User: The target is a tetratricopeptide repeat protein from Bdelloidea, possibly one domain of it, and the binder is a 91-residue minibinder.
Target sequence: MGEHSKALLSLEKALEIIQKNHPSNHPLLANSYNNIGLVYDDMEEYSKALSCFEHALDIWQRALPPTHPDIKDVKKNIEIIKEKIITNS
Starting binder, the first parent sequence: MSEEERRIQRIIDAIRRQLGQAAEDVEKLDRLRAAASPGSPEAREARELASFLTDYFNYALLAVEYLSERGAPPGELEELRRRIEELKSRA

Backbone model:
């Protein structure tokens, strides 16, 4: 279960701070969204994971060519998580 | 390796790779500070980048704490924490 770990809640606040205080196009912000998406997937919070991966994709699509490995990897994560949402809805 | 261990390792590997990218930004910060004079564009850019990196490294330390709660290998977590703190001290 472990959905409400203290570390997860703190991590969510830290991401919010970055998002509110800094430009939305910084590549490390996309990396942060992708990482917390993996964390949400680990916690079986699939809808939250999807939202994070889509945010990362949006940032990377504006900054990187469409063939970039980060774009390919996050699109794969999105497809995987969409399947998990379907099988767990 | 179990599926849980694989998921945890993916998070560890992602953080490790991204610290390489963050180290490049810390080197950029060093160059901006070396070029800066009071009120210059380089000084403003340095302050903005330093502020971002500080918030990012605080986020990264919390991600390491999450991994600790999940039982990730302590040696790998200590390595990540040490690297993050070294980079943060330069920001």
């Amino acid at each position: 279960m472990g959905e409400h770990s203290k570390a997860l809640l703190s991590l969510e606040k830290a991401l919010e701070i970055i998002q509110k205080n800094h430009p939305s196009n910084h590549p490390l912000l996309a990396n942060s969204y992708n990482n917390i998406g993996l964390v949400y997937d680990d916690m079986e919070e699939y809808s939250k994971a999807l939202s994070c991966f889509e945010h990362a994709l949006d940032i990377w699509q504006r900054a990187l060519p469409p063939t970039h490995p980060d774009i390919k990897d996050v699109k794969k994560n999105i497809e995987i998580i969409k399947e998990k949402i379907i099988t767990n809805s | 390796m179990s599926e849980e261990e694989r998921r945890i390792q993916r998070i560890i590997d992602a953080i490790r790779r991204q610290l390489g990218q963050a180290a490049e930004d810390v080197e950029k910060l060093d160059r901006l500070r070396a070029a800066a004079s009071p009120g210059s564009p380089e000084a403003r850019e340095a302050r903005e980048l330093a502020s971002f990196l500080t918030d990012y490294f605080n986020y990264a330390l919390l991600a390491v704490e999450y991994l600790s709660e999940r039982g990730a290998p302590p040696g790998e977590l200590e390595e990540l924490r040490r690297r993050i703190e070294e980079l943060k001290s330069r920001a």
Every structure and every binding outcome discussed here is a computer prediction, with no laboratory measurement behind it.

User: The first round pairs two substitutions in the binder's helix 2, Leu62Gly + Ala63Leu. Leu62 lies against target Ser10 and Leu11, while Ala63 only grazes Leu11. What is the expected binding outcome?

Model: Probably unchanged binding, so the parent sequence stays as it is. Gly62 keeps only a faint contact with target Leu11, but Leu63 now rests on Leu11 and Asn35. One leucine has probably replaced the other as the greasy contact in this area.

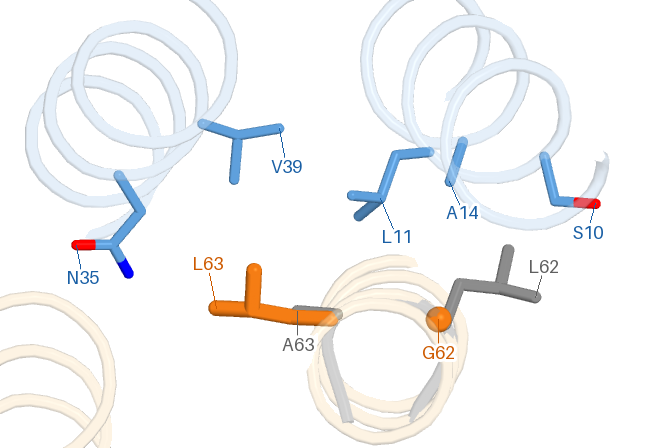
Close-up of Leu62Gly + Ala63Leu, with the old side chains in gray, the new ones in orange and target residues Ser10, Leu11, Ala14, Asn35 and Val39 in blue. The close-ups each come from a single predicted structure, whose polar contacts are dashed; only those that persist from model to model count as bonds in the text.

User: Next is Tyr66Leu, also in helix 2. Tyr66 touches target Ala7, Val39 and Met43 and hydrogen-bonds to Asp42. Any binding penalty?

Model: Yes, a predicted penalty, so Tyr66 stays. Leu66 still reaches Ala7 and Val39 and adds Leu8, but it loses Met43 and the hydrogen bond to Asp42. Leucine has no polar group to offer that aspartate, which probably accounts for some of the loss.

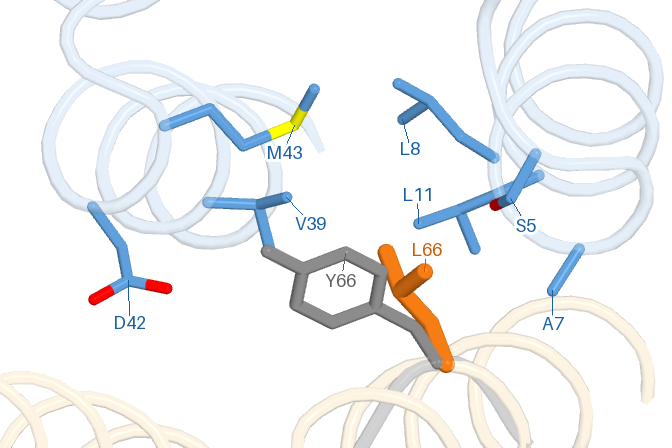
Close-up of Tyr66Leu beside target residues Ser5, Ala7, Leu8, Leu11, Val39, Asp42 and Met43.

User: Now Ala14Leu + Phe52Gln. Ala14, in helix 1, lightly meets target Asn35 and Leu38. Phe52, in helix 2, sits among Ile18, His22, His26 and Leu28. Tag the variant with one of: better, worse, tie.

Model: Worse, and by a large predicted margin; neither substitution is kept. The model gives no reliable placement for this variant, so there are no new contacts to read. Replacing an aromatic ring with a polar glutamine in a largely nonpolar patch may be costly, but the added bulk at 14 could matter too, and this pair cannot separate them.

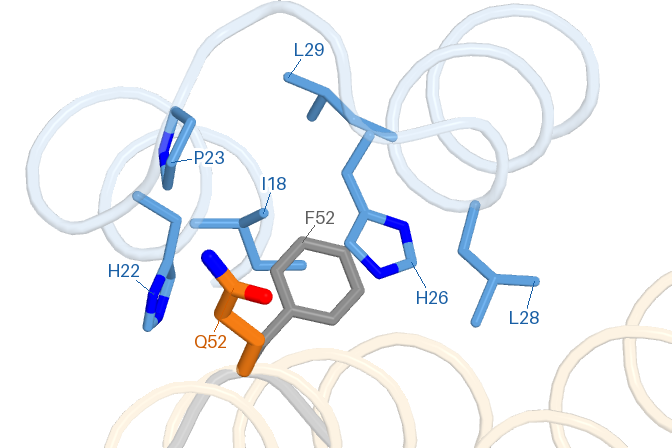
Close-up of Phe52Gln, with the variant laid onto the earlier design's pose, near target residues Ile18, His22, Pro23, His26, Leu28 and Leu29.

User: Glu69Pro comes next. Glu69, late in helix 2, hydrogen-bonds to target Ser5 and touches Ala7. Real talk, is it bad news for binding?

Model: Yes, binding is predicted to suffer, and Glu69 remains. Pro69 touches target Glu3 instead, and the Ser5 and Ala7 contacts are gone. Proline cannot replace glutamate's side-chain hydrogen bonding and tends to disturb helices, so either effect may contribute.

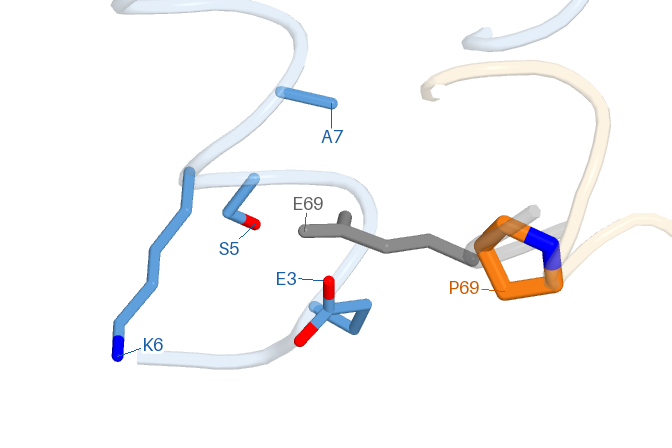
Close-up of Glu69Pro beside target residues Glu3, Ser5, Lys6 and Ala7.

User: Back in helix 1, consider Ile11Trp. Ile11 lies against target Leu38 and Val39. Describe the change in predicted affinity.

Model: Predicted affinity falls, so the parent sequence keeps Ile11. Oddly, Trp11 holds both old contacts and adds Asn35, including a hydrogen bond. Elsewhere, Gln18 loses its hydrogen bond to the backbone of target Asn31, and Tyr66 loses Met43. The much larger side chain may unsettle its neighbors, though the contacts alone don't settle the matter.

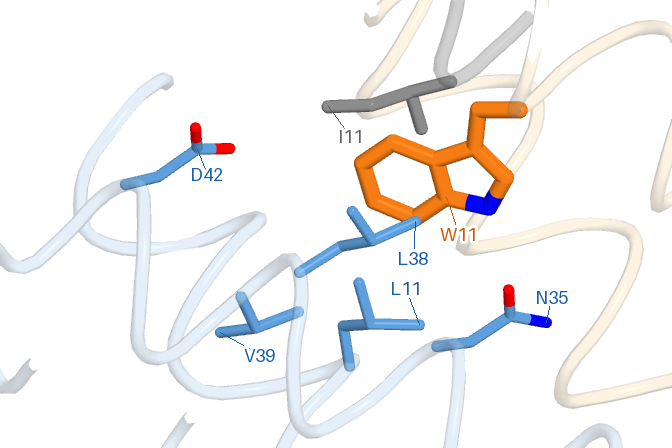
Close-up of Ile11Trp beside target residues Leu11, Asn35, Leu38, Val39 and Asp42.

User: Gln18Asn is the next substitution, on helix 1. Gln18 rests on target Asn31, hydrogen-bonds to that residue's backbone, and also hydrogen-bonds to Asn35. What is the expected binding outcome?

Model: Probably improved binding. Gln18Asn is carried forward into the parent sequence. The contacts don't explain the gain: Asn18 still touches Asn31, but the listed hydrogen bonds disappear. Asparagine has the same amide group on a shorter chain, and perhaps that smaller size suits the spot.

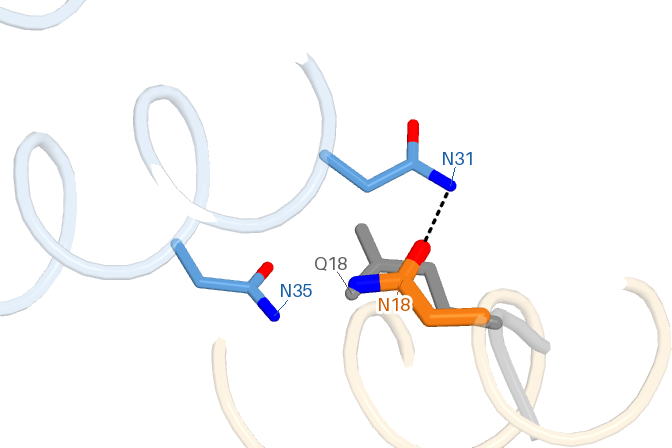
Close-up of Gln18Asn beside target residues Asn31 and Asn35.

User: With Asn18 in place, try Tyr66Arg. In this parent, Tyr66 touches target Val39 and Met43 and hydrogen-bonds to Asp42. Any binding penalty?

Model: Yes, a penalty is predicted, and Tyr66 stays. Arg66 turns up against target Ala7 and hydrogen-bonds to Ser10, leaving all three former partners. Contacts made by Arg10, Ile11 and Asn18 are lost as well. As with Leu66, the hydrogen bond to Asp42 is missing, a likely part of the cost.

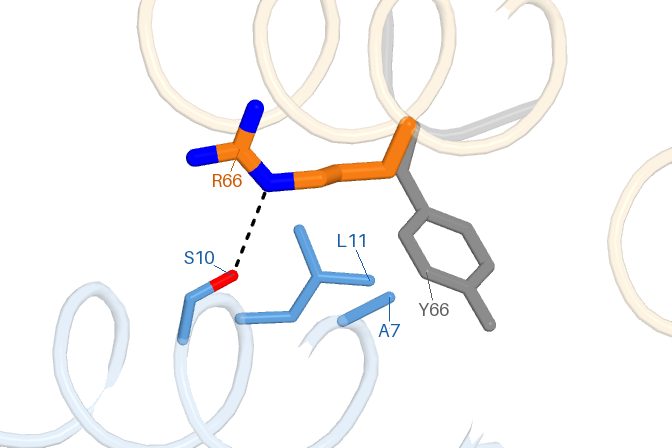
Close-up of Tyr66Arg, with the old binder laid onto the new pose, near target residues Ala7, Ser10 and Leu11.

User: This round joins Phe52Asn + Tyr66Lys. Phe52 still sits among target Ile18, His22, His26 and Leu28; Tyr66 keeps its contacts with Val39, Met43 and Asp42. Tag the variant: better, worse or tie?

Model: Worse, with a large predicted drop, so both aromatics are retained. Again the model cannot place the variant dependably, which leaves no new contacts to interpret. Two aromatic side chains give way to polar or charged ones, a plausible loss of nonpolar contact, but their separate shares are unknown.

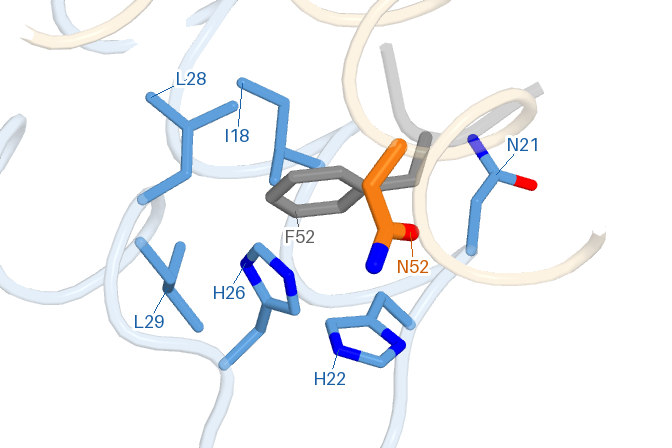
Close-up of Phe52Asn beside target residues Ile18, Asn21, His22, His26, Leu28 and Leu29.

User: Asp55Ser + Glu65Leu, both in helix 2, are next. Asp55 hydrogen-bonds to target Asn21 and His22 and rests on His22. Glu65 has only a marginal contact with Ala7. Real talk, is this bad news for binding?

Model: Yes, the prediction is that binding suffers, and neither substitution is adopted. Ser55 shifts to target Ile18 and gives up the Asn21 and His22 contacts, while Leu65 finds no steady partner. Losing aspartate's charged, hydrogen-bonding group beside His22 is a reasonable suspect, but the pair doesn't isolate it.

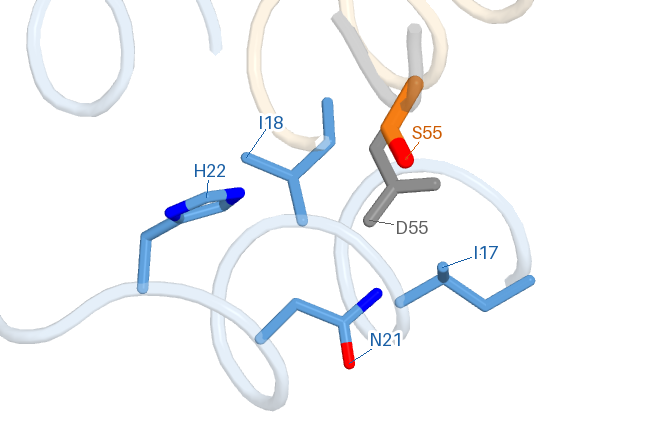
Close-up of Asp55Ser beside target residues Ile17, Ile18, Asn21 and His22.

User: Now Tyr56Lys + Tyr59Gln. Tyr56 lies on target Leu28. Tyr59 touches Leu11, Ala14, Ile18 and Ser32, and hydrogen-bonds to the backbone of Ser32. Describe the change in predicted affinity.

Model: Predicted affinity falls, and the parent sequence keeps both tyrosines. Lys56 trades Leu28 for a hydrogen bond to target Asn31. Gln59 keeps Ala14, Ile18 and Ser32, with a hydrogen bond to Ser32, but loses Leu11. Less aromatic surface against nonpolar residues is the likely theme, with the blame still shared between the two.

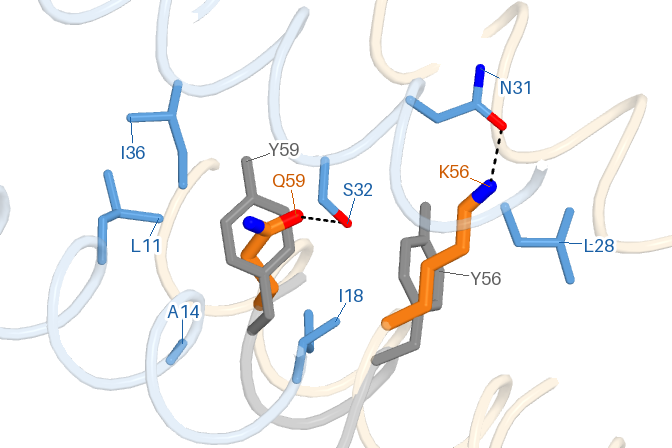
Close-up of Tyr56Lys + Tyr59Gln beside target residues Leu11, Ala14, Ile18, Leu28, Asn31, Ser32 and Ile36.

User: Take Tyr56Phe alone, then. Tyr56 lies on target Leu28. What is the expected binding outcome?

Model: Probably unchanged binding, so the parent sequence is not updated. Phe56 keeps the Leu28 contact. The two side chains differ only by a hydroxyl, which has no listed hydrogen bond to the target here, so a neutral result is unsurprising.

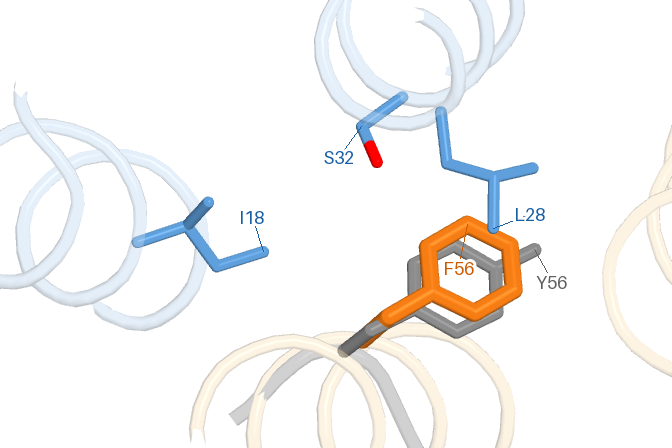
Close-up of Tyr56Phe beside target residues Ile18, Leu28 and Ser32.

User: The next round is Gln21Asp + Tyr59His. Gln21, in helix 1, hydrogen-bonds to target Asn31. Tyr59 still touches Leu11, Ala14, Ile18 and Ser32 and hydrogen-bonds to Ser32's backbone. Any binding penalty?

Model: None predicted; it's a bonus, and both substitutions join the parent sequence. Asp21 keeps the Asn31 hydrogen bond, although it lies near target Asp70, a like charge. His59 holds Tyr59's side-chain contacts and adds Leu15, without the hydrogen bond to Ser32. A smaller aromatic ring may fit well there, but the gain belongs to the pair.

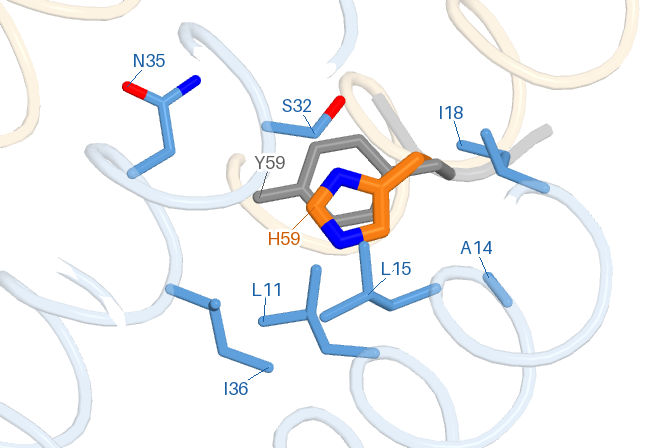
Close-up of Tyr59His beside target residues Leu11, Ala14, Leu15, Ile18, Ser32, Asn35 and Ile36.

User: From that parent, try Tyr56Phe + Glu65Phe. Tyr56 rests on target Leu28, and Glu65 only skims Ala7. Tag the variant: better, worse or tie?

Model: Better, by prediction, and both are carried forward. Phe56 touches target Leu28 and Asn31; Phe65 now covers Lys6 and Ala7. Tyr56Phe alone was neutral in an earlier parent, so the larger nonpolar surface at 65 may be the main source. The background has changed since then, however, so that remains an inference.

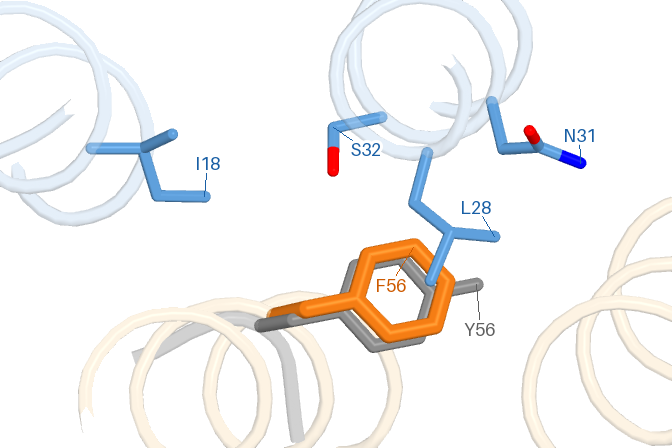
Close-up of Tyr56Phe beside target residues Ile18, Leu28, Asn31 and Ser32.

User: Helix 1 again, with Ile11Leu + Ile15His. Ile11 lies against target Leu38 and Val39, and Ile15 has a slight contact with Asn35. Real talk, is this bad news for binding?

Model: Yes, binding is predicted to suffer badly, so both isoleucines stay. Yet Leu11 retains Leu38 and Val39, and His15 gains a hydrogen bond to target Asn35. Some contacts from Phe56, His59 and Phe65 disappear, but these changes don't clearly explain so large a drop. Swapping a nonpolar side chain for a polar one at 15 may play a part.

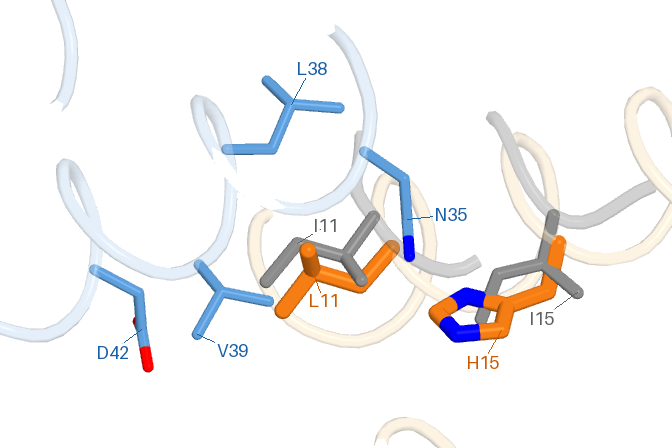
Close-up of Ile11Leu + Ile15His beside target residues Asn35, Leu38, Val39 and Asp42.

User: Consider Ile11Gln + Leu53Pro. Ile11 has the same Leu38 and Val39 contacts; Leu53, in helix 2, lightly meets target Leu28. Describe the change in predicted affinity.

Model: Predicted affinity falls steeply, and the parent sequence is unchanged. No trustworthy pose emerges, so the new contacts are unknown. Proline within a helix is a likely source of trouble, and polar Gln11 would suit Leu38 and Val39 less well than isoleucine. The pair can't apportion the damage.

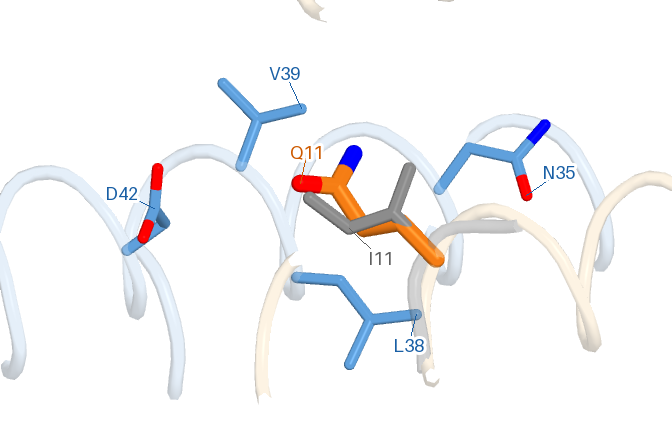
Close-up of Ile11Gln, with the variant laid onto the earlier design's pose, near target residues Asn35, Leu38, Val39 and Asp42.

User: And Asp21Glu + His59Arg? Asp21 hydrogen-bonds to target Asn31 near Asp70. His59 touches Leu11, Ala14, Leu15, Ile18 and Ser32, and hydrogen-bonds to Leu11's backbone. What is the expected binding outcome?

Model: Probably much diminished binding; Asp21 and His59 stay. The model doesn't settle on a dependable pose, so no replacement contacts can be described. A long, charged arginine is a poor match for the mostly nonpolar surroundings of position 59, which may matter more than the modest change at 21, though the two weren't separated.

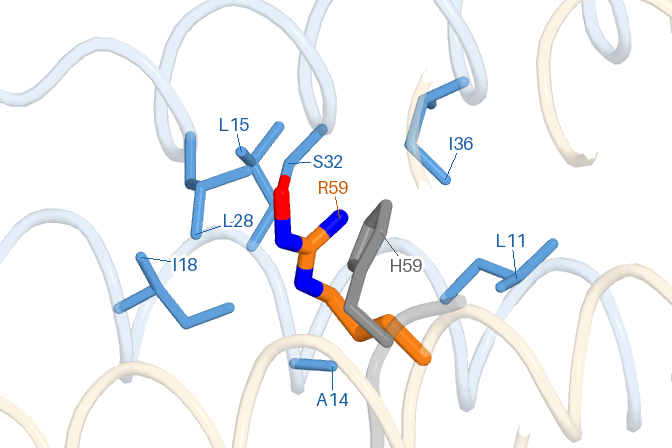
Close-up of His59Arg beside target residues Leu11, Ala14, Leu15, Ile18, Leu28, Ser32 and Ile36.

User: Which sequence is the overall best, and what has it gathered along the way?

Model: It is the parent sequence with Gln18Asn, Gln21Asp, Tyr56Phe, Tyr59His and Glu65Phe, predicted to bind far better than the starting binder.
Best design: MSEEERRIQRIIDAIRRNLGDAAEDVEKLDRLRAAASPGSPEAREARELASFLTDFFNHALLAVFYLSERGAPPGELEELRRRIEELKSRA

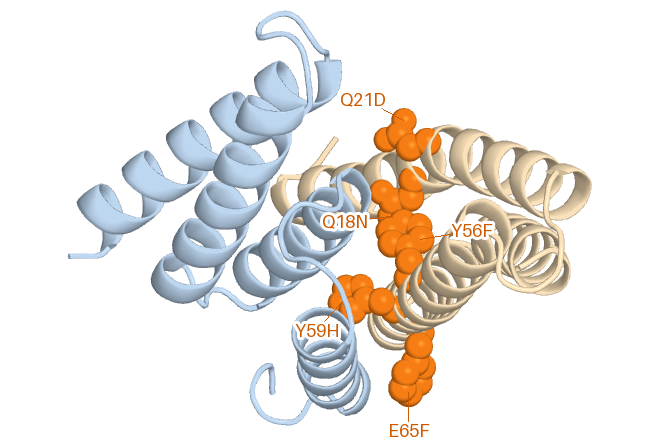
The whole complex, with the target in pale blue, the binder in pale orange and the side chains that differ from the start as orange spheres.

User: So what does this target want from a binder?

Model: The predictions favor two helices that lay nonpolar and aromatic side chains on the target, with polar and charged groups placed around them.

In helix 2, Phe52 sits among target Ile18, His22, His26, Leu28 and Leu29. Polar replacements there coincide with large predicted losses, though always alongside a second substitution. Position 59 favors a compact aromatic: histidine arrives in an improved pair, while glutamine and arginine appear in weaker ones. Position 56 accepts tyrosine or phenylalanine against Leu28, and lysine looks less suitable. Phenylalanine at 65 probably helps by covering Lys6 and Ala7; leucine made no steady contact there.

Tyr66 is the clearest case for keeping a residue. It combines nonpolar contact with a hydrogen bond to target Asp42, and both leucine and arginine, each tested alone, are predicted to be worse. Ile11 also looks well matched to Leu38 and Val39: tryptophan alone weakens the prediction, and leucine and glutamine fare badly in pairs.

Among the polar positions, Asn18 is favored over glutamine on its own evidence. Asp21 keeps a hydrogen bond to Asn31 but comes with the His59 change, so its own value is uncertain. Asp55 beside His22 and Glu69 beside Ser5 are worth keeping. At the edges, the modelled salt bridges match charge with charge: binder Arg7 and Arg70 with target Asp42, Arg10 with Asp41, Arg17 with Asp70 and Asp73, and Glu3 with Lys84. None of these was varied, so their importance is untested.

What the predictions advise against is proline in helix 2, polar or charged replacements for the buried aromatics, and extra bulk at position 11. The leucine at 62 is more negotiable, since moving it to 63 made little predicted difference.